Binder mutations against a bacterial TrmB family transcriptional regulator

The target is a bacterial TrmB family transcriptional regulator, or possibly one domain of it.

Target sequence: MQKLGFTGYEAKAYLGLLACQPASAYEVAKKSTIPTSKIYETINKLIVKGVVQPTTSADEQIQSYVALNPGDFLQQVRETTFSQTNELQPLLDAVNKTPDGDFIWPLSDHDQVVTKSHEIIRQARNSILISCWAEELKWLTEDLRNAESQGKKIALVHFGAPTQTIGATYHHPVEKTLYQEKGGRGLNLVADNTVLIASYRQDGSVDGAWSRSQSFVTVTEDYIKHDVYITKVTRFLNQEMLARFGAGYEKLRDVFDADA

Starting minibinder, 86 residues: GEEDFEDWTREELEEEIERVADMILNVIINNDYETLKELVGDELEEVLDKIDKFWEDGDDWSPDELAKALANFREMLERMREKVRQ

Predicted complex (target, then binder):
């Protein structure tokens, strides 16, 4: 409750009412360990917020109170936050003189990567390009399925054998040695004009960035598309590729030898 | 006054104190504390402090202390109700 803009006493009073309602102001103060000098102000603030209301009491000289049930309380918080942010958005936009797409924003841990990935996928209007491993796909599946059901185009490059198909799914051909070569797993995501990149390193560290910079969007988009192109080529010309470039395509992967 | 409660049991005194404390809080909730304080004086704050002390240490109060507190709380309640009617 305090994280939602309620004071410590407001939180205590709400919880006390849930435990003993209908209850008088004195009963709430006693149950919740709130001084009488604070309980009247606390109850009034909760009434103004629509979280608490007076109710009919058998003793007409004693007022009892009830609190909004937890489900309705949380829904009210969501609606209030939504309304306030909608009112604030145009005021902030009017002050903002910064050109869109000039910055690269760091992502310093898994939770930040997850949160931003969900946002990017849910806000996608047209298409989603994504390159990931099974470990990251596990927490991306629901949002990708929802986007697919809304008619958005998805291309998924999956490192390792995919167990499901989402949009156009491509199996990256070199899974046994690639983890060691990269020092971990990569997540690359492009939706519309937004890009996210993340590295899940072998030592357990996670870092990444997101941006609307056209340069970052273009490079990451091209990276994913080129993986799709090579996946199609190797799928249909596998014998020729093995014959020309060797097992595991080692001659192809040697970018410093143009004659290979 | 306190003599009105000389035949009351401890339980009767405690129950009525709680009831009157609730009524005082109800008047404050339905009005403005700062306005009421100006109308009835700084004694309102002293009464609220005494209600807190009753809740904390009331088991240690004598019947005479309970009766005196009840009389005081009733007097404050009547003053608050009178001023609100004006």
């Amino acid at each position: 409750m305090q994280k939602l803009g309620f004071t410590g006493y407001e939180a205590k009073a709400y919880l006390g009412l849930l435990a003993c309602q209908p209850a008088s102001a004195y009963e709430v103060a006693k149950k919740s360990t709130i001084p009488t000098s604070k309980i009247y102000e606390t109850i009034n603030k909760l009434i103004v917020k629509g979280v608490v209301q007076p109710t009919t009491s058998a003793d007409e000289q004693i007022q009892s109170y009830v609190a909004l049930n937890p489900g309705d309380f949380l829904q009210q918080v969501r609606e209030t936050t939504f309304s306030q942010t909608n009112e604030l958005q145009p005021l902030l936009d009017a002050v903002n003189k910064t050109p869109d797409g000039d910055f690269i924003w760091p992502l310093s841990d898994h939770d930040q990567v997850v949160t931003k990935s969900h946002e990017i996928i849910r806000q996608a209007r047209n298409s989603i390009l994504i390159s990931c491993w099974a470990e990251e796909l596990k927490w991306l599946t629901e949002d990708l399925r929802n986007a697919e059901s809304q008619g958005k185009k998805i291309a998924l490059v999956h490192f390792g054998a995919p167990t499901q198909t989402i949009g156009a799914t491509y199996h990256h051909p070199v899974e046994k040695t690639l983890y060691q070569e990269k020092g971990g797993r990569g997540l690359n995501l492009v939706a519309d004009n937004t890009v996210l990149i993340a590295s899940y390193r072998q030592d357990g560290s996670v870092d990444g960035a997101w941006s609307r910079s056209q340069s970052f969007v273009t490079v990451t988009e091209d990276y994913i598309k080129h993986d799709v192109y090579i996946t199609k080529v190797t799928r249909f010309l596998n014998q020729e590729m093995l014959a020309r470039f060797g097992a595991g395509y080692e001659k192809l992967r040697d970018v410093f030898d143009a004659d290979a | 006054g306190e003599e009105d409660f000389e035949d009351w049991t401890r339980e009767e005194l405690e129950e009525e104190i709680e009831r009157v404390a609730d009524m005082i809080l109800n008047v404050i909730i339905n009005n403005d504390y700062e306005t009421l304080k100006e109308l009835v004086g700084d004694e309102l704050e002293e009464v609220l402090d005494k209600i807190d002390k009753f809740w904390e240490d009331g088991d240690d109060w004598s019947p005479d202390e309970l009766a005196k507190a009840l009389a005081n709380f009733r007097e404050m309640l009547e003053r608050m109700r009178e001023k609100v009617r004006q």

All structures and outcomes here are computed predictions, not experimental measurements.

The first step is A21E, in the binder's first helix, where Ala21 rests against the target's Tyr26. The resulting binder is predicted to be about as tight as the starting design, which remains the baseline. Glu21 keeps the contact and adds a hydrogen bond to Tyr26. Nearby, the binder's Asp22 loses its bond to that tyrosine's backbone, so gains and losses may cancel.

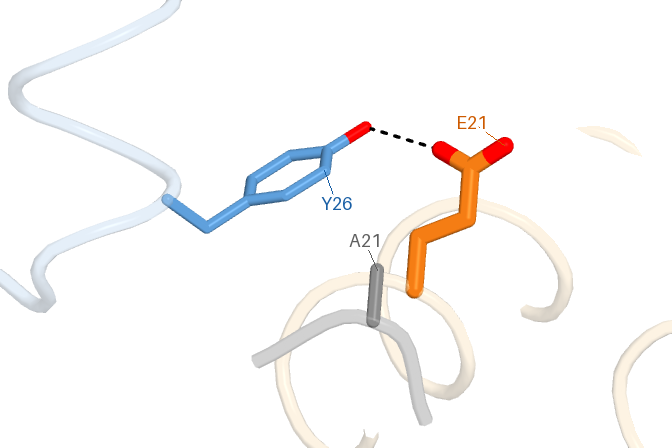
A21E beside the target's Tyr26, with the old side chain gray, the new one orange and target residues blue. Throughout, dashed lines are the polar contacts of just the one model drawn; the text follows the consensus of the predictions, so the two can differ.

M23N changes a methionine on the same helix that touches the target's Gln61. In silico, the mutation should lower affinity, and it is dropped. The variant has no reliably modelled placement on the target. Asparagine is shorter and more polar, and may not supply the same nonpolar surface.

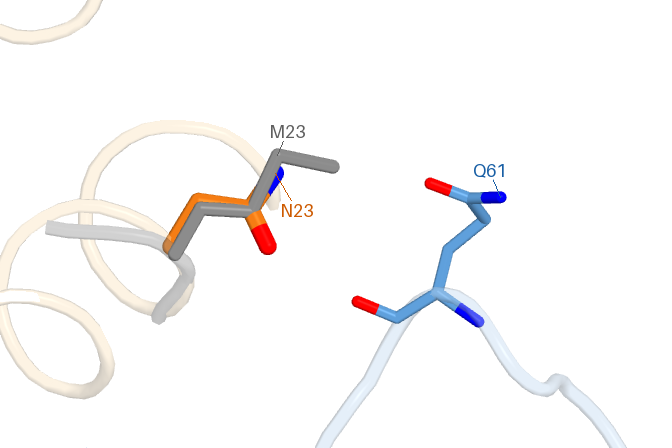
M23N with the target's Gln61.

Y33I moves to the binder's second helix, where Tyr33 lies against the target's Tyr40. The predicted effect on binding is negligible, and the baseline stays. Isoleucine still touches Tyr40, which suggests that this contact does not need an aromatic ring.

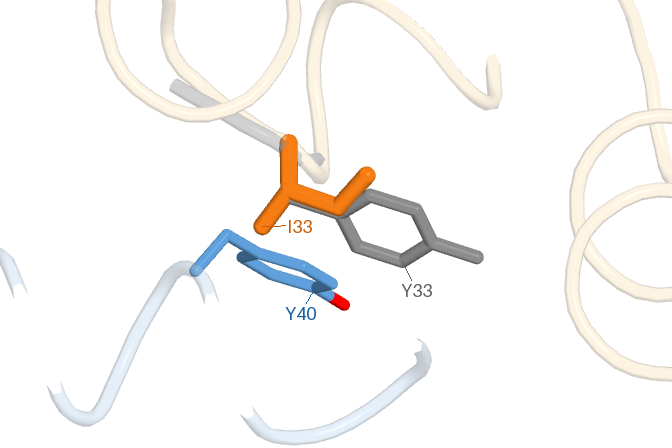
Y33I with the target's Tyr40.

D52V replaces an aspartate in the binder's third helix. Asp52 sits against the target's Pro35 and Thr36, hydrogen bonding to both the backbone and the side chain of the threonine. Carrying valine, the binder is expected to attach far less firmly, so Asp52 stays. No dependable bound structure emerges. Thr36 begins a target helix, where exposed backbone NH groups often favor a carboxylate partner, and a valine side chain cannot accept their hydrogen bonds.

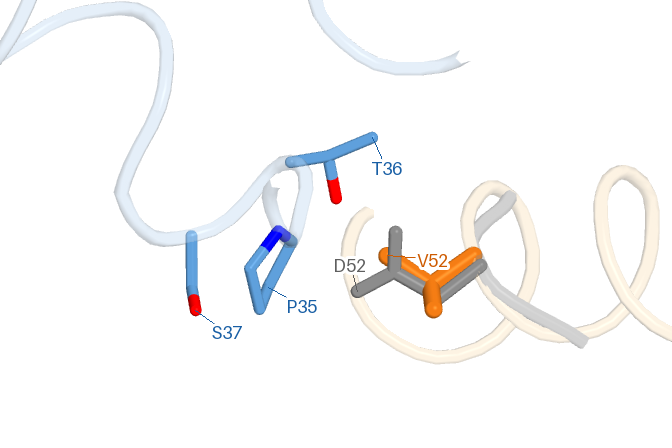
D52V laid onto the earlier design's pose, with the target's Pro35, Thr36 and Ser37.

E18Q removes a charge from the first helix, where Glu18 touches the target's Tyr26 and forms a salt bridge with its Lys30. I read the prediction as essentially no change in binding, and the baseline stands. Gln18 loses the salt bridge but stays against Tyr26, which the binder's Trp55 now also touches. Either the salt bridge contributes little or the added contact makes up for it.

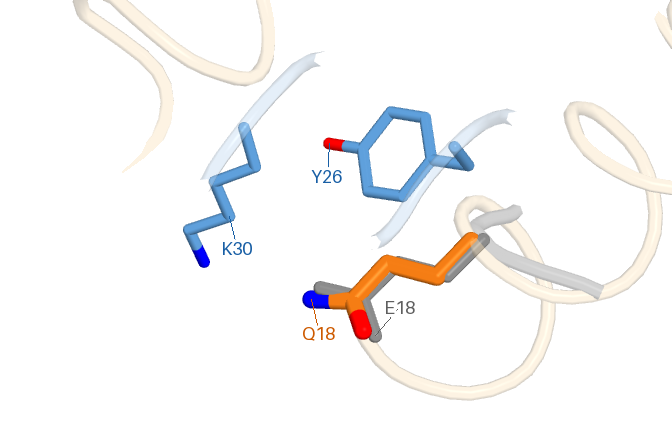
E18Q with the target's Tyr26 and Lys30.

D22Y alters a first-helix aspartate that hydrogen bonds to the target's Ser24 and Tyr26 backbone, while touching Tyr26 and Ile62. With this mutation, the binder is predicted to bind far worse than the baseline, and it is set aside. Its position on the target becomes uncertain. A bulky ring probably fits poorly here and cannot reproduce the carboxylate's hydrogen bonding.

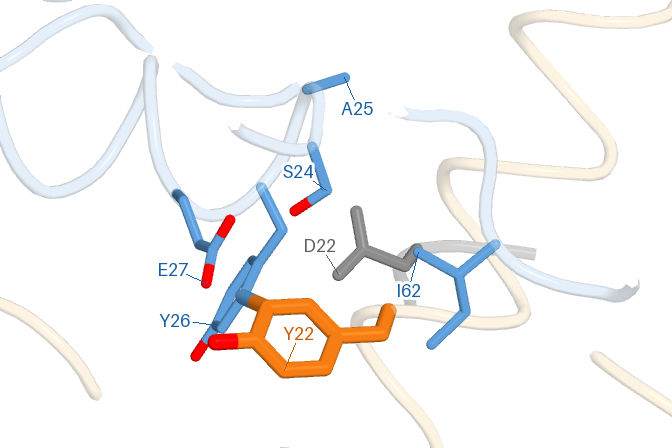
D22Y among the target's Ser24, Ala25, Tyr26, Glu27 and Ile62.

I29H lies further along the first helix. Ile29 nestles against the target's Tyr40, Ile43 and Tyr65, and its backbone hydrogen bonds to Asn44. The resulting binder is modelled as looser than the baseline, so the mutation is not kept. There is no trustworthy complex to inspect, but a rigid, polar imidazole is plausibly a poor match for this largely hydrophobic patch.

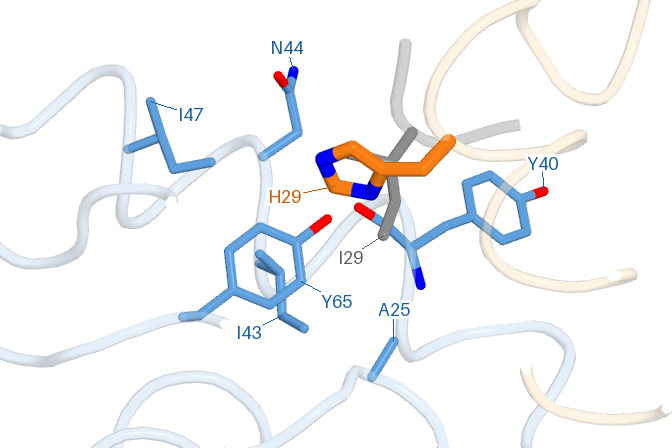
I29H among the target's Ala25, Tyr40, Ile43, Asn44, Ile47 and Tyr65.

E3G falls in the loop at the binder's N terminus, where Glu3 has no consistent contact with the target. In silico, it should leave affinity about the same, and the baseline is unchanged. Glycine makes no lasting contact either, as fits a position outside the interface.

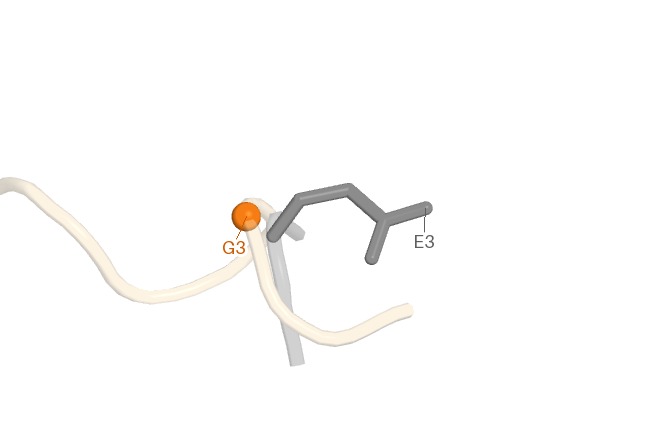
E3G, with no target residue close enough to be drawn.

D52K returns to the binder aspartate that touches the target's Pro35 and hydrogen bonds to its Thr36. The predicted effect is strongly unfavorable, and Asp52 is retained. The binding arrangement cannot be modelled with any certainty. Lysine and valine differ greatly in shape and charge, but neither side chain accepts hydrogen bonds, so the loss of the aspartate's bonds is the likely common cause.

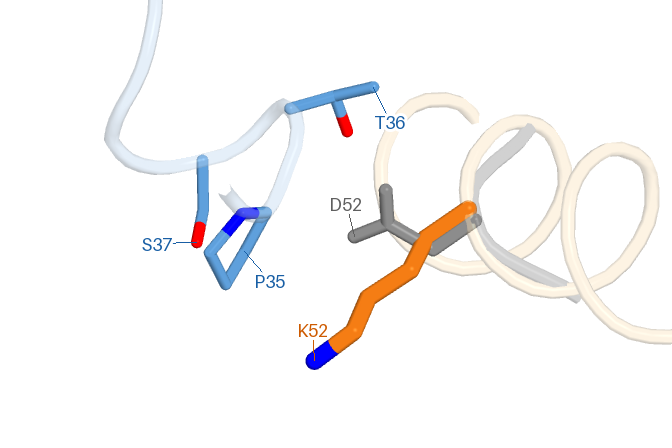
D52K laid onto the earlier design's pose, with the target's Pro35, Thr36 and Ser37.

Y33N puts a small polar residue in place of the binder tyrosine that leans on the target's Tyr40. Carrying it, the binder is expected to attach with about equal firmness, and the baseline holds. Asn33 keeps the contact and adds a hydrogen bond to Tyr40, while a few contacts shift elsewhere. With tyrosine, isoleucine and asparagine all faring alike, this position appears permissive.

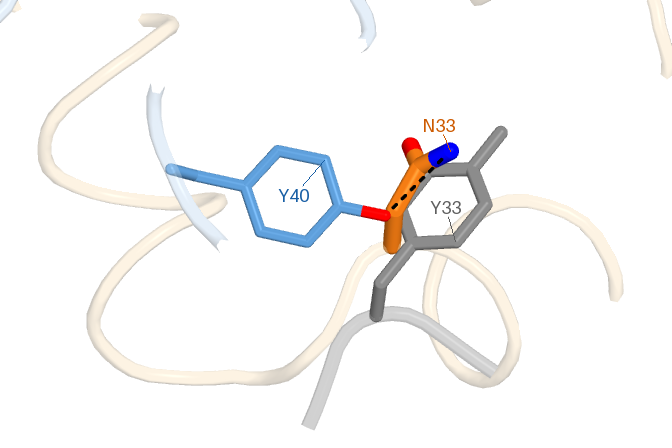
Y33N with the target's Tyr40.

A21R revisits the binder alanine next to the target's Tyr26. I read the prediction as a loss for binding, and Ala21 stays. The variant finds no well-defined position on the target. Since glutamate is tolerated here, simply being larger than alanine is unlikely to be the problem. Arginine's extra length, or its positive charge in the vicinity of the target's Lys30, may be responsible.

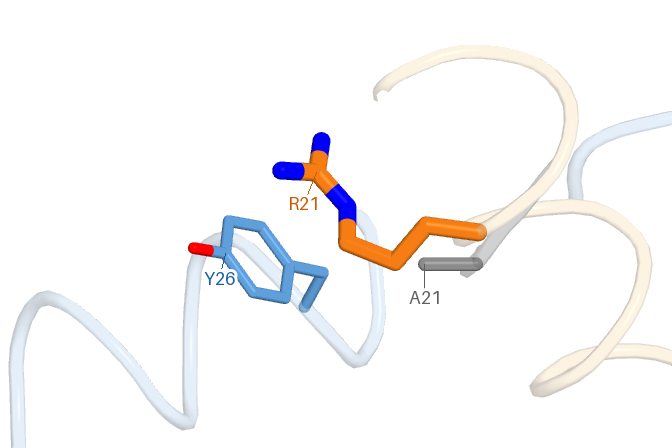
A21R with the target's Tyr26.

I28K changes a first-helix isoleucine that lies against the target's Tyr40. With lysine there, the binder is predicted to bind worse than the baseline, and the mutation is discarded. The modelled complex is too uncertain to show new contacts. Trading a branched hydrophobic side chain for a flexible, charged one probably spoils the fit against the ring.

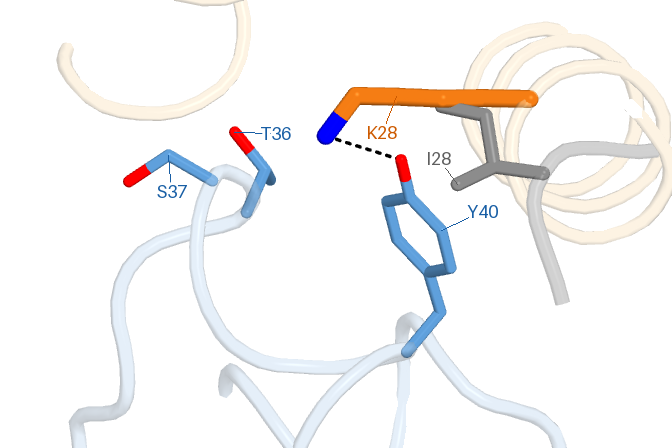
I28K with the target's Thr36, Ser37 and Tyr40.

W55Y swaps aromatic residues in the binder's third helix, where Trp55 touches the target's Lys30 and Thr33. The resulting binder is computed to be about as tight as the baseline, which is still the starting design. Tyr55 gives up those contacts and hydrogen bonds to the backbone of the target's Ile34. The exchange seems to be roughly even.

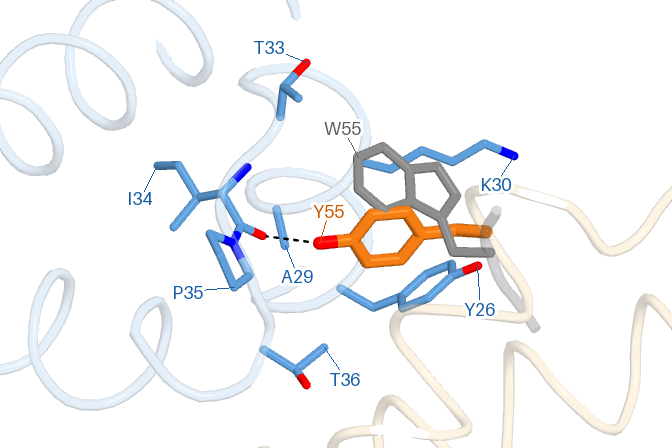
W55Y near the target's Tyr26, Ala29, Lys30, Thr33, Ile34, Pro35 and Thr36.

D22E lengthens the binder aspartate that bonds to the target's Ser24 and Tyr26 backbone and touches Tyr26 and Ile62. In silico, it should raise affinity, and this variant becomes the baseline. Glu22 keeps the Ser24 hydrogen bond, fits closely against that serine, and still touches Tyr26 and Ile62. It loses the backbone bond and comes near the like charge of the target's Glu27.

Elsewhere, the binder's Asn26 gains a hydrogen bond to the backbone of the target's Gln63, and Trp55 now touches and hydrogen bonds to the target's Tyr26. The binder's Arg19 loses its salt bridge with Asp59 and its contact with Ile62, and Met23 leaves Gln61. With so much shifting, no single contact explains the result. Unlike tyrosine, glutamate preserves the carboxylate, and its extra reach may let the binder settle into a better fit.

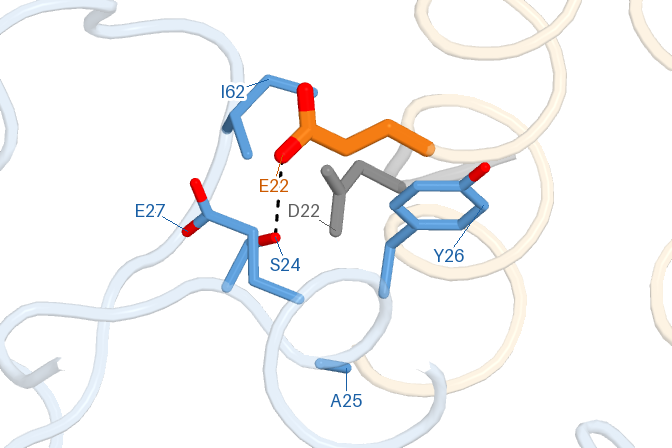
D22E among the target's Ser24, Ala25, Tyr26, Glu27 and Ile62.

I29M is made on the baseline carrying Glu22, in which the binder's Ile29 touches the target's Tyr40, Ile43 and Tyr65. The predicted effect is strongly favorable, and the mutation is carried forward. Met29 keeps Tyr40 and Ile43, leaves Tyr65 and reaches the target's Ala25, while the binder's Leu25 loses contact with Ile39. The contacts alone do not account for so large a gain. A flexible, unbranched, nonpolar side chain may follow this patch more closely than isoleucine, without the polarity that histidine brings.

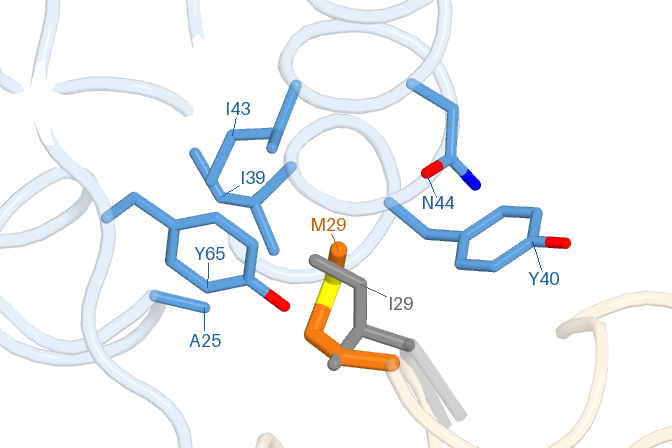
I29M among the target's Ala25, Ile39, Tyr40, Ile43, Asn44 and Tyr65.

The best design overall carries D22E and I29M. Its interface is modelled with confidence, and it is predicted to bind far better than the starting design.

Final sequence: GEEDFEDWTREELEEEIERVAEMILNVIMNNDYETLKELVGDELEEVLDKIDKFWEDGDDWSPDELAKALANFREMLERMREKVRQ

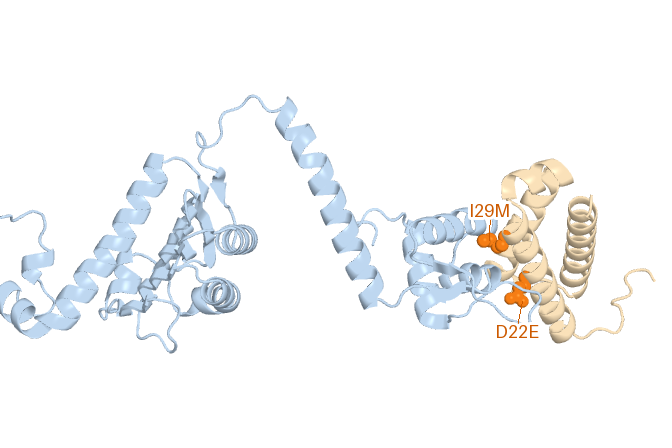
The whole final complex, with the target pale blue, the binder pale orange and the side chains that differ from the start as orange spheres.

The predictions favor a binder whose first and third helices combine carboxylate anchors with hydrophobic contact. Binder position 52 favors aspartate for hydrogen bonding to the target's Thr36, and position 22 favors an acid facing Ser24, with glutamate ahead of aspartate. Position 29 favors a nonpolar residue against the target's Ala25, Tyr40 and Ile43. Methionine does best there, though it is tested only alongside Glu22. Isoleucine at 28 is worth keeping against Tyr40, and the target's Tyr26 is surrounded by binder residues 18, 21, 22, 25 and 55.

On the starting design, the predictions allow Gly3, Gln18, Glu21, Ile33, Asn33 or Tyr55 in the binder, but none offers a clear gain, even when it adds a hydrogen bond. They argue against Arg21, Asn23, Lys28 and His29, and most strongly against tyrosine at 22 and valine or lysine at 52.